The target is the single-stranded DNA-binding protein from Elizabethkingia, and the binder is a nanobody (VHH); residues are numbered sequentially along each chain as shown.

Target sequence: MEKTNRIYLSGEIIADVDFSCESCAIAWVKLETIDSFVDEAGEEYSTVQDHNLVAVGNIAEIFKNFLLKGMKIQVWGKLAYHSYKEGDKDLRHVSIHVEKVKY

Starting nanobody sequence: QVQLQESGGGLVQAGGSLRLSCVASGRGFAERAMVWFRQAPGKERKFVAAIWFALTFYAESVKGRFTISRDNAKNTVHLQMNSLKPEDTAVYYCHSSREGSSPEYWGKGTQVTVSS

Predicted complex (target, then binder):
């Protein structure tokens, strides 16, 4: 059985792009997606989700130079979970490592 | 405020190894992106390697030879440099930033010299 970790998202950038420095080592984008569905009674609902995107290298350069708050984009990548400790608390950060962006 | 102090530089023969360390002060180390850059005389500062949580990234010129790692208990990031070449000669700088529009910080650098 093959193991896979692949993510596709289409959404809107909702905050200014963050980046690690002028050399484009790491950049971060917050992306909003909206899912809509209709229940059995015909009532329409939507769910809004915010996603933490991270990119490095050439893709981080794209984030820094071409992406702006309010833009709609498509991203392909991998889901990543990052466990760490703060004092006695076990914490988890979730991000999407972007491998391709269309804007 | 974050302060960064690099160590572990020196003179080494080609083919040898060095291990650089960067100790960070302040809170929130586990969440910070830690990056190594290098600058040869008369050249621009260039990306070497980065670590953010468990994600690691390398410049093509150092892939397979250099390894970045972190020890969150000691607020330290390391760069293990193997199979060193004369073109690796540079001042190596530690850099730190975090998601959420935090300020970035730089260390003062440590010299690495690889002789033929």
């Amino acid at each position: 059985m093959e193991k896979t970790n692949r993510i596709y998202l289409s959404g809107e950038i909702i905050a200014d792009v963050d980046f690690s420095c002028e050399s484009c080592a790491i950049a971060w984008v917050k992306l909003e997606t909206i899912d809509s569905f209709v229940d059995e009674a015909g009532e329409e609902y939507s769910t809004v989700q915010d996603h933490n995107l991270v990119a490095v290298g050439n893709i981080a350069e794209i984030f820094k130079n071409f992406l702006l708050k309010g833009m709609k984009i498509q991203v392909w990548g991998k889901l990543a979970y990052h466990s760490y400790k703060e004092g006695d608390k076990d914490l988890r950060h979730v991000s999407i490592h972007v491998e391709k962006v269309k804007y | 405020q974050v302060q960064l102090q690099e160590s572990g530089g020196g003179l080494v023969q080609a083919g040898g190894s060095l291990r650089l360390s960067c100790v960070a002060s302040g809170r929130g180390f586990a969440e910070r992106a830690m990056v190594w850059f290098r600058q040869a005389p008369g050249k621009e500062r260039k990306f070497v390697a980065a670590i953010w949580f468990a994600l690691t990234f390398y410049a093509e010129s150092v892939k397979g030879r250099f390894t970045i790692s972190r020890d969150n208990a000691k607020n330290t990031v390391h760069l293990q440099m193997n199979s060193l070449k004369p073109e690796d000669t540079a001042v190596y700088y530690c850099h730190s930033s975090r998601e959420g529009s935090s300020p970035e910080y730089w260390g003062k650098g440590t010299q690495v010299t690889v002789s033929s």

Everything below, structures and effects on binding alike, comes from computational models, and no experiment has yet tested any of it.

Step 1 makes the mutation F53->L in CDR2 of the starting design, which is the first current lead. In that design, the binder's F53 sits against H82, Y84 and H93 of the target. The mutation is predicted to impair binding, so the starting design remains the current lead. The model does not place L53 with confidence, so its new contacts cannot be read. A likely reason is that leucine lacks the aromatic ring that suits the target's tyrosine and histidines here.

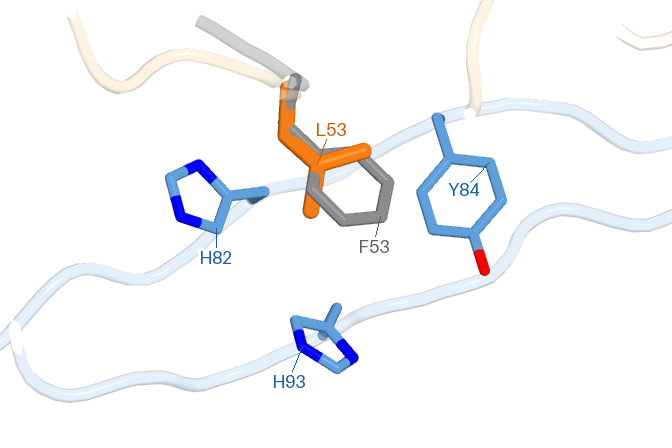
Close-up of F53->L with the target's H82, Y84 and H93; the old side chain is gray, the new one orange and the target residues blue. These views use one predicted model apiece and draw its polar contacts as dashes; a bond that most other predictions lack is treated as absent in the text.

Step 2 combines two mutations on the same lead, F53->L in CDR2 and G100->V in CDR3. F53 covers the target's H82, Y84 and H93, while the backbone of G100 hydrogen-bonds to the target's D18. Together they are predicted to impair binding severely, and the current lead stays. Neither new residue is placed confidently. F53->L alone costs less in step 1, so G100->V probably adds harm of its own, perhaps because valine brings bulk where glycine has no side chain.

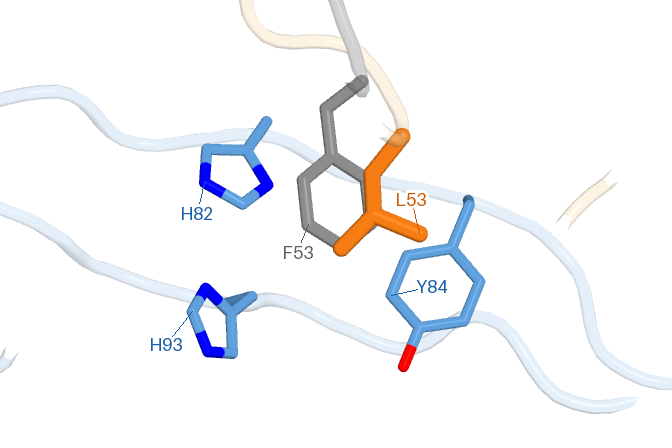
Close-up of F53->L from the double mutation, with the target's H82, Y84 and H93.

Step 3 tests E99->Q in CDR3. The binder's E99 lies against the target's W28 and hydrogen-bonds to its H93. This mutation is predicted to improve binding, and the design carrying Q99 becomes the current lead. Q99 still rests on W28 but no longer hydrogen-bonds to H93. Elsewhere, the binder's L55 picks up contacts with V54 and H97 of the target. The lost hydrogen bond cannot account for a gain; the extra L55 contacts may, as may the removal of a negative charge.

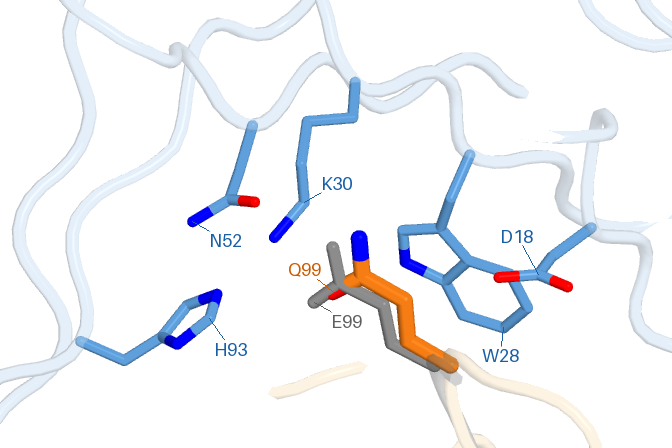
Close-up of E99->Q with the target's D18, W28, K30, N52 and H93.

Step 4 places a charged residue in CDR2, L55->R. In the current lead, L55 nestles against V54, V56 and H97 of the target. The change is predicted to impair binding, and the Q99 design is kept. R55 hydrogen-bonds to H97 and stays in contact with it, but leaves both valines. Nearby, the binder's A50 loses I26, while F57 exchanges G57 for I26. The probable cost is a charged side chain taking the place of a greasy one beside the target's valines.

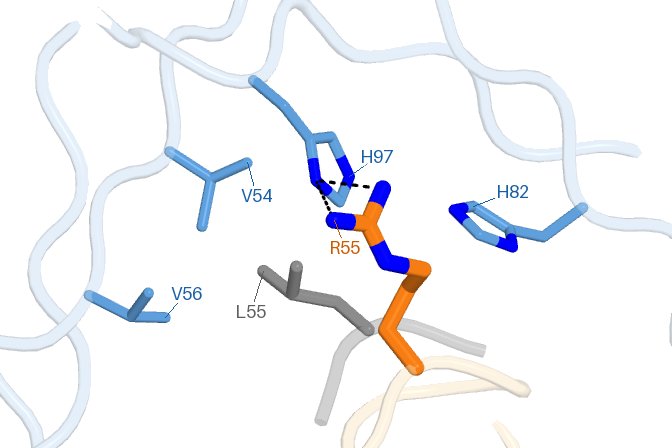
Close-up of L55->R with the target's V54, V56, H82 and H97.

Step 5 turns to the end of CDR2 with F57->Y. F57 touches the target's V56 and G57. Binding is predicted to improve, and the design with Q99 and Y57 is now the current lead. Y57 keeps both contacts and adds one with the target's A25. Tyrosine retains the aromatic ring and adds a polar hydroxyl, which may suit this spot better than a purely greasy ring.

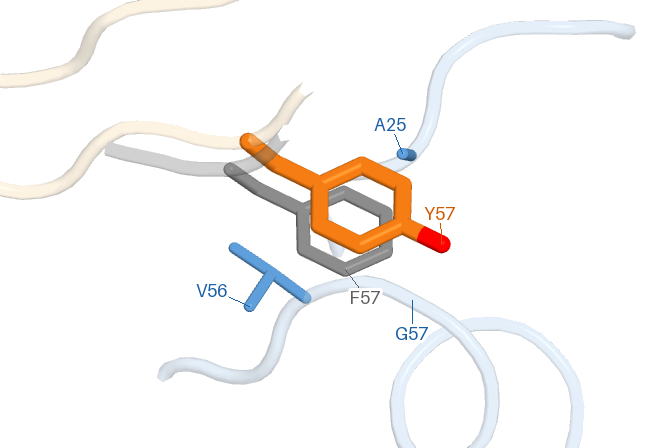
Close-up of F57->Y with the target's A25, V56 and G57.

Step 6 changes the same position, Y57->L. Y57 lies against A25, V56 and G57 of the target. The mutation is predicted to impair binding, so Y57 stays in the current lead. L57 reaches only V56. Leucine removes both the ring and the polar hydroxyl, and either loss could contribute.

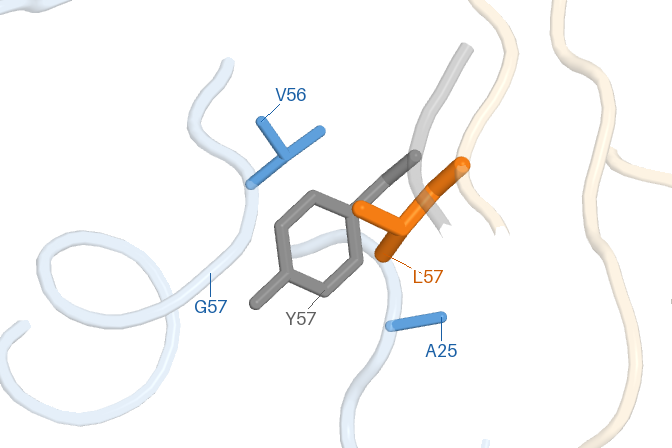
Close-up of Y57->L with the target's A25, V56 and G57.

Step 7 exchanges one aromatic residue for another in CDR2, W52->Y. W52 spreads over W28, V54, H93 and S95 of the target. Predicted binding is about unchanged, and the current lead is retained. Y52 still lies against W28 and V54 and hydrogen-bonds to W28 and H93, but gives up S95. The binder's S97 also loses its hydrogen bond to the backbone of the target's S20. Tyrosine's smaller ring makes less contact, and its new hydrogen bonds may offset that.

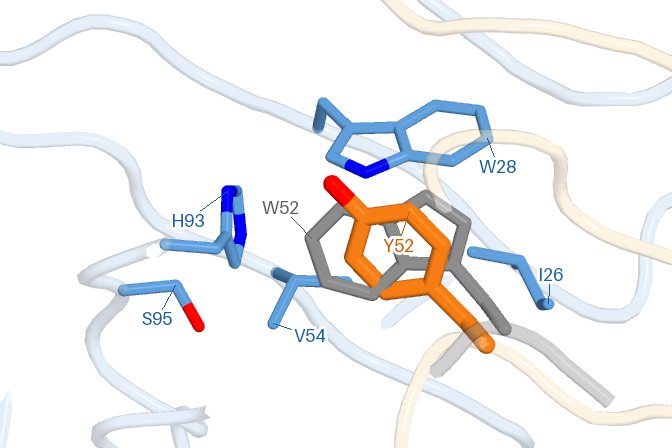
Close-up of W52->Y with the target's I26, W28, V54, H93 and S95.

Step 8 tries a small polar residue at position 57 in CDR2, Y57->N. In the current lead, Y57 meets the target's A25, V56 and G57. The prediction is roughly level with the lead, which does not change. N57 touches only V56, as L57 does, yet it is not predicted to carry the same penalty. Asparagine is polar and leucine is not, so polarity at this position may matter more than the number of neighbours touched. In addition, the binder's Q99 gains a hydrogen bond to the target's N52, which may help.

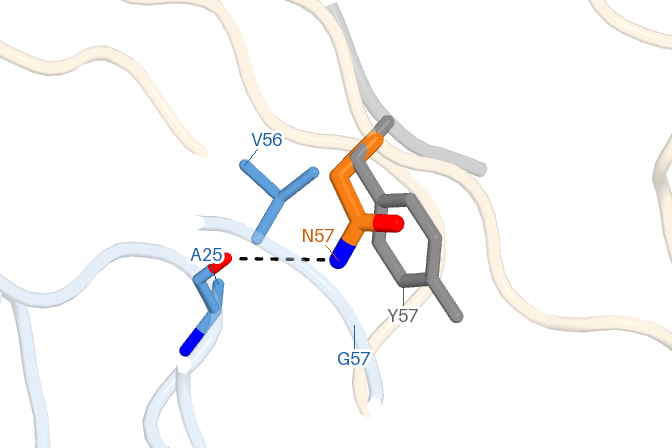
Close-up of Y57->N with the target's A25, V56 and G57.

Step 9 pairs V35->I in CDR1 with Y57->F in CDR2. V35 touches the target's C24, and Y57 touches A25, V56 and G57. The pair is predicted to impair binding, and the current lead holds. I35 moves its contact to A25, while F57 keeps V56 and G57 but loses A25. This step alone cannot divide the blame, although the loss of tyrosine's hydroxyl fits the benefit predicted for F57->Y in step 5.

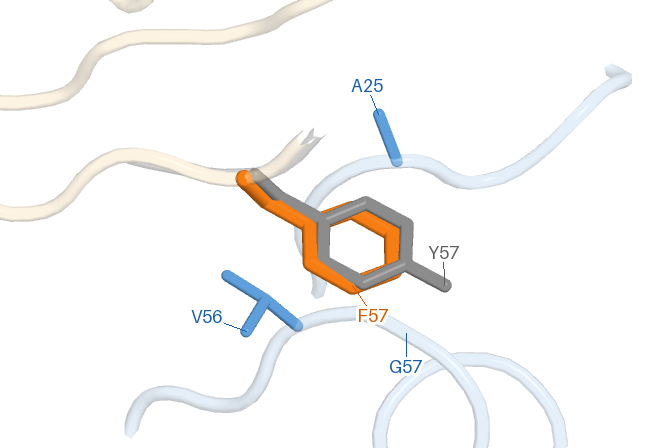
Close-up of Y57->F from the double mutation, with the target's A25, V56 and G57.

Step 10 makes V35->I by itself. V35, in CDR1, touches C24 of the target. Predicted binding is essentially the same, so the current lead stays in place. I35 leaves C24 and has only a marginal contact with S20. Valine and isoleucine are both greasy and differ little in size, which fits the small effect. The result also makes Y57->F the likelier source of the loss in step 9, though the two mutations might still act on each other.

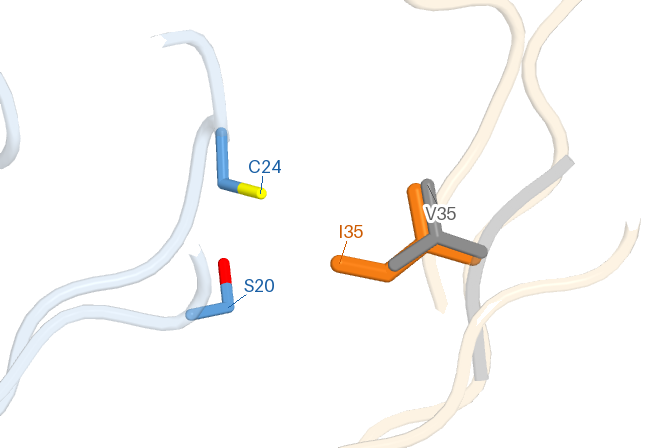
Close-up of V35->I with the target's S20 and C24.

Step 11 replaces a CDR3 histidine, H95->Q. The binder's H95 lies against C21 of the target. No clear change in binding is predicted, and the lead is carried on as it was. The side chain of Q95 hydrogen-bonds to the backbone of the target's S20, while the binder's E104 takes up contact with C21. Glutamine is also polar and long enough to engage the target, which may be why it substitutes well.

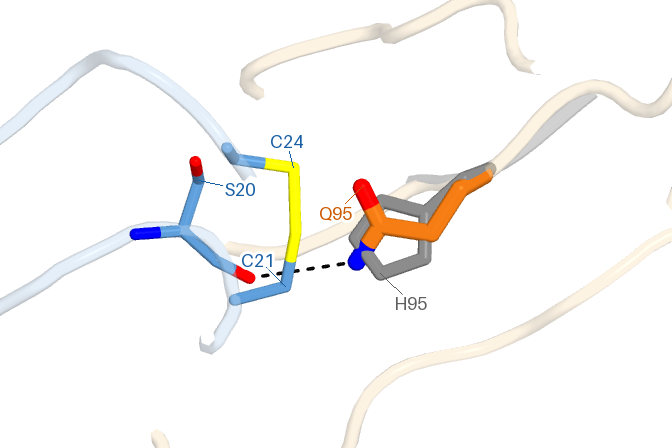
Close-up of H95->Q with the target's S20, C21 and C24.

Step 12 brings together two CDR2 mutations, A50->Y and L55->N. A50 rests on the target's I26, and L55 on V54, V56 and H97. The combination is predicted to impair binding severely, and the current lead remains. The model places neither Y50 nor N55 with confidence. Tyrosine is much bulkier than alanine, and asparagine puts a polar group where a greasy one was; either could be responsible, and this step does not separate them.

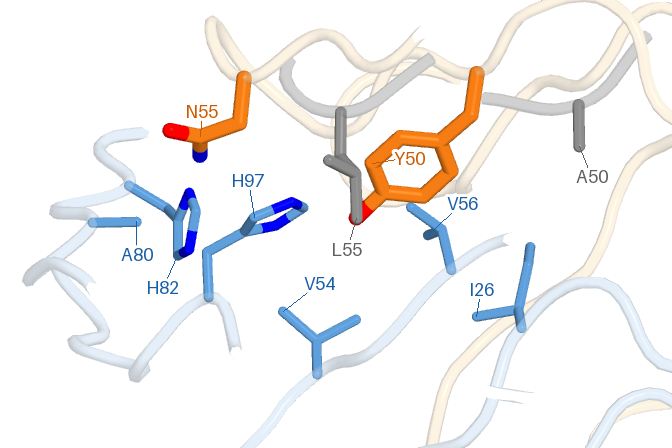
Close-up of A50->Y and L55->N with the target's I26, V54, V56, A80, H82 and H97.

Step 13 shortens the same CDR3 histidine, H95->A. In the current lead, H95 touches the target's C21. This mutation is predicted to impair binding by a large margin, and H95 is kept. A95 makes no lasting contact with the target, and the binder's S97 loses its hydrogen bond to the backbone of S20. That bond also disappears in step 7 without a predicted penalty, so the likelier reason is that alanine is too small, and lacks the polar group, to replace histidine or glutamine.

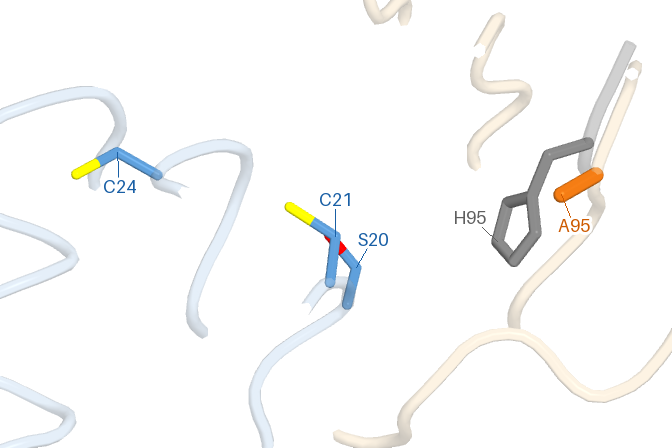
Close-up of H95->A with the target's S20, C21 and C24.

Step 14 puts a polar residue at position 53 in CDR2, F53->N. F53 contacts H82, Y84 and H93 of the target. Binding is predicted to suffer greatly, and the current lead is unchanged. N53 hydrogen-bonds to H82 and stays against it, but loses Y84 and H93. The whole binding pose shifts, W52 loses H93, and S97 loses its hydrogen bond to the backbone of S20. One hydrogen bond probably cannot repay the loss of a large aromatic side chain.

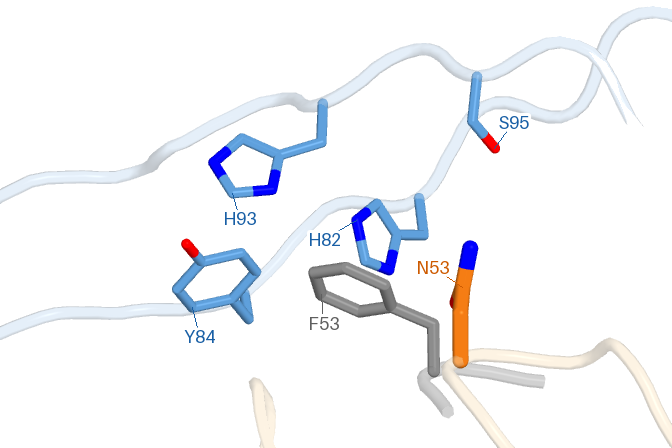
Close-up of F53->N with the target's H82, Y84, H93 and S95.

Step 15 enlarges a CDR1 residue, A30->Y. A30 sits against the target's Y84. The outcome is predicted to be about even, and the current lead keeps A30. Y30 contacts Y84 too, and the binder's F47 gains C24, but E31 no longer lies against Y84. The extra aromatic surface may simply take over contact that E31 gives up.

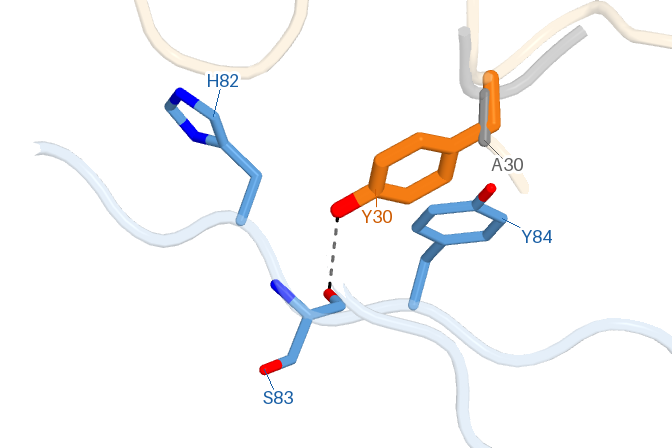
Close-up of A30->Y with the target's H82, S83 and Y84.

Step 16 joins F53->L in CDR2 to G100->T in CDR3. F53 touches the target's H82, Y84 and H93, and the backbone of G100 hydrogen-bonds to D18. The pair is predicted to impair binding severely, leaving the current lead as it is. L53 keeps H82 and H93 but loses Y84, while the backbone of T100 still hydrogen-bonds to D18. Losing that bond therefore cannot be the explanation. The missing aromatic ring at 53 is a likely contributor; the share due to G100->T is unknown.

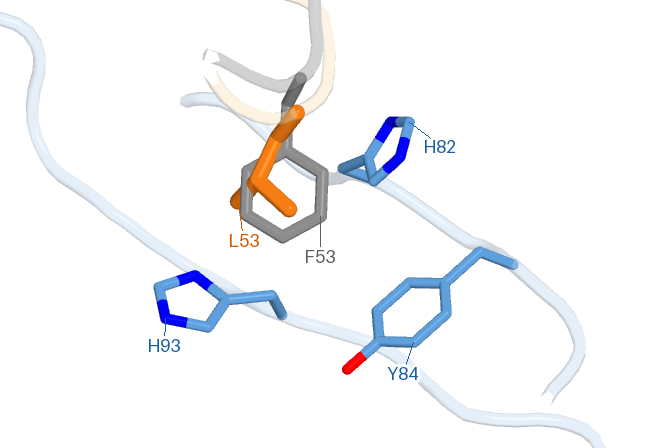
Close-up of F53->L from the double mutation, with the target's H82, Y84 and H93.

Step 17 joins two neighbouring CDR2 mutations, A54->E and L55->I. A54 has only a marginal contact with the target's H82, while L55 sits against V54, V56 and H97. Together they are predicted to improve binding, and the design carrying both becomes the current lead. E54 hydrogen-bonds to H82. I55 keeps V56 and H97 and gains H82, but leaves V54. Around them, the binder's F47 and H95 gain C24 and W52 gains H82, whereas S97 loses its hydrogen bond to the backbone of S20. A negatively charged, hydrogen-bonding side chain beside a histidine is a plausible help, but the two mutations are never tested apart.

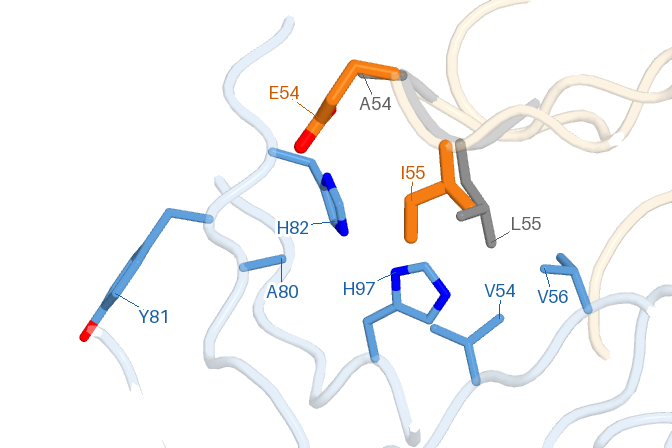
Close-up of A54->E and L55->I with the target's V54, V56, A80, Y81, H82 and H97.

The step 17 design is the best overall. It differs from the start by A54->E, L55->I, F57->Y and E99->Q, and is predicted to bind far better than the starting design, with moderate confidence in its modelled interface.

Final nanobody sequence: QVQLQESGGGLVQAGGSLRLSCVASGRGFAERAMVWFRQAPGKERKFVAAIWFEITYYAESVKGRFTISRDNAKNTVHLQMNSLKPEDTAVYYCHSSRQGSSPEYWGKGTQVTVSS

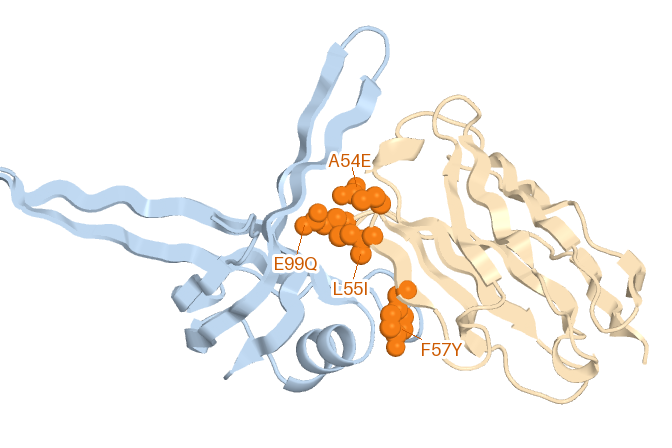
The whole final complex, with the target in pale blue, the binder in pale orange and the side chains that differ from the start as orange spheres.

The predictions suggest that this target wants a nanobody whose CDR2 lays greasy and aromatic side chains across its exposed strands, with a few polar groups at chosen points. Position 53 favors phenylalanine, against H82, Y84 and H93; leucine and asparagine both fare worse in every design that carries them. Position 52 accepts tryptophan or tyrosine, so an aromatic residue that reaches W28 and V54 seems to be enough. Position 55 favors a greasy side chain beside V56 and H97. Arginine is predicted to hurt there, asparagine is suspect but was tested only with A50->Y, and isoleucine looks good but was tested only with A54->E. That glutamate, near H82, shares the same doubt.

Position 57 favors a side chain with some polarity: tyrosine is predicted to beat phenylalanine and leucine, and asparagine roughly matches it. In CDR3, position 95 needs a side chain that can reach the target around S20 and C21, as histidine and glutamine do and alanine does not. At position 99, neutral glutamine is favored over glutamate. Glycine at 100 is the safer choice, since both replacements appear in poor designs, though always alongside F53->L. Positions 30 and 35 tolerate the changes tried.

What the predictions advise against is trimming the aromatic residue at 53, placing a positive charge among the valines near 55, or cutting position 95 back to alanine. Bulk at position 50 also deserves caution, although its effect was never isolated. One possible weak point remains in the final design: the binder's E31 hydrogen-bonds to Y84 but lies close to the target's E86, which carries the same negative charge.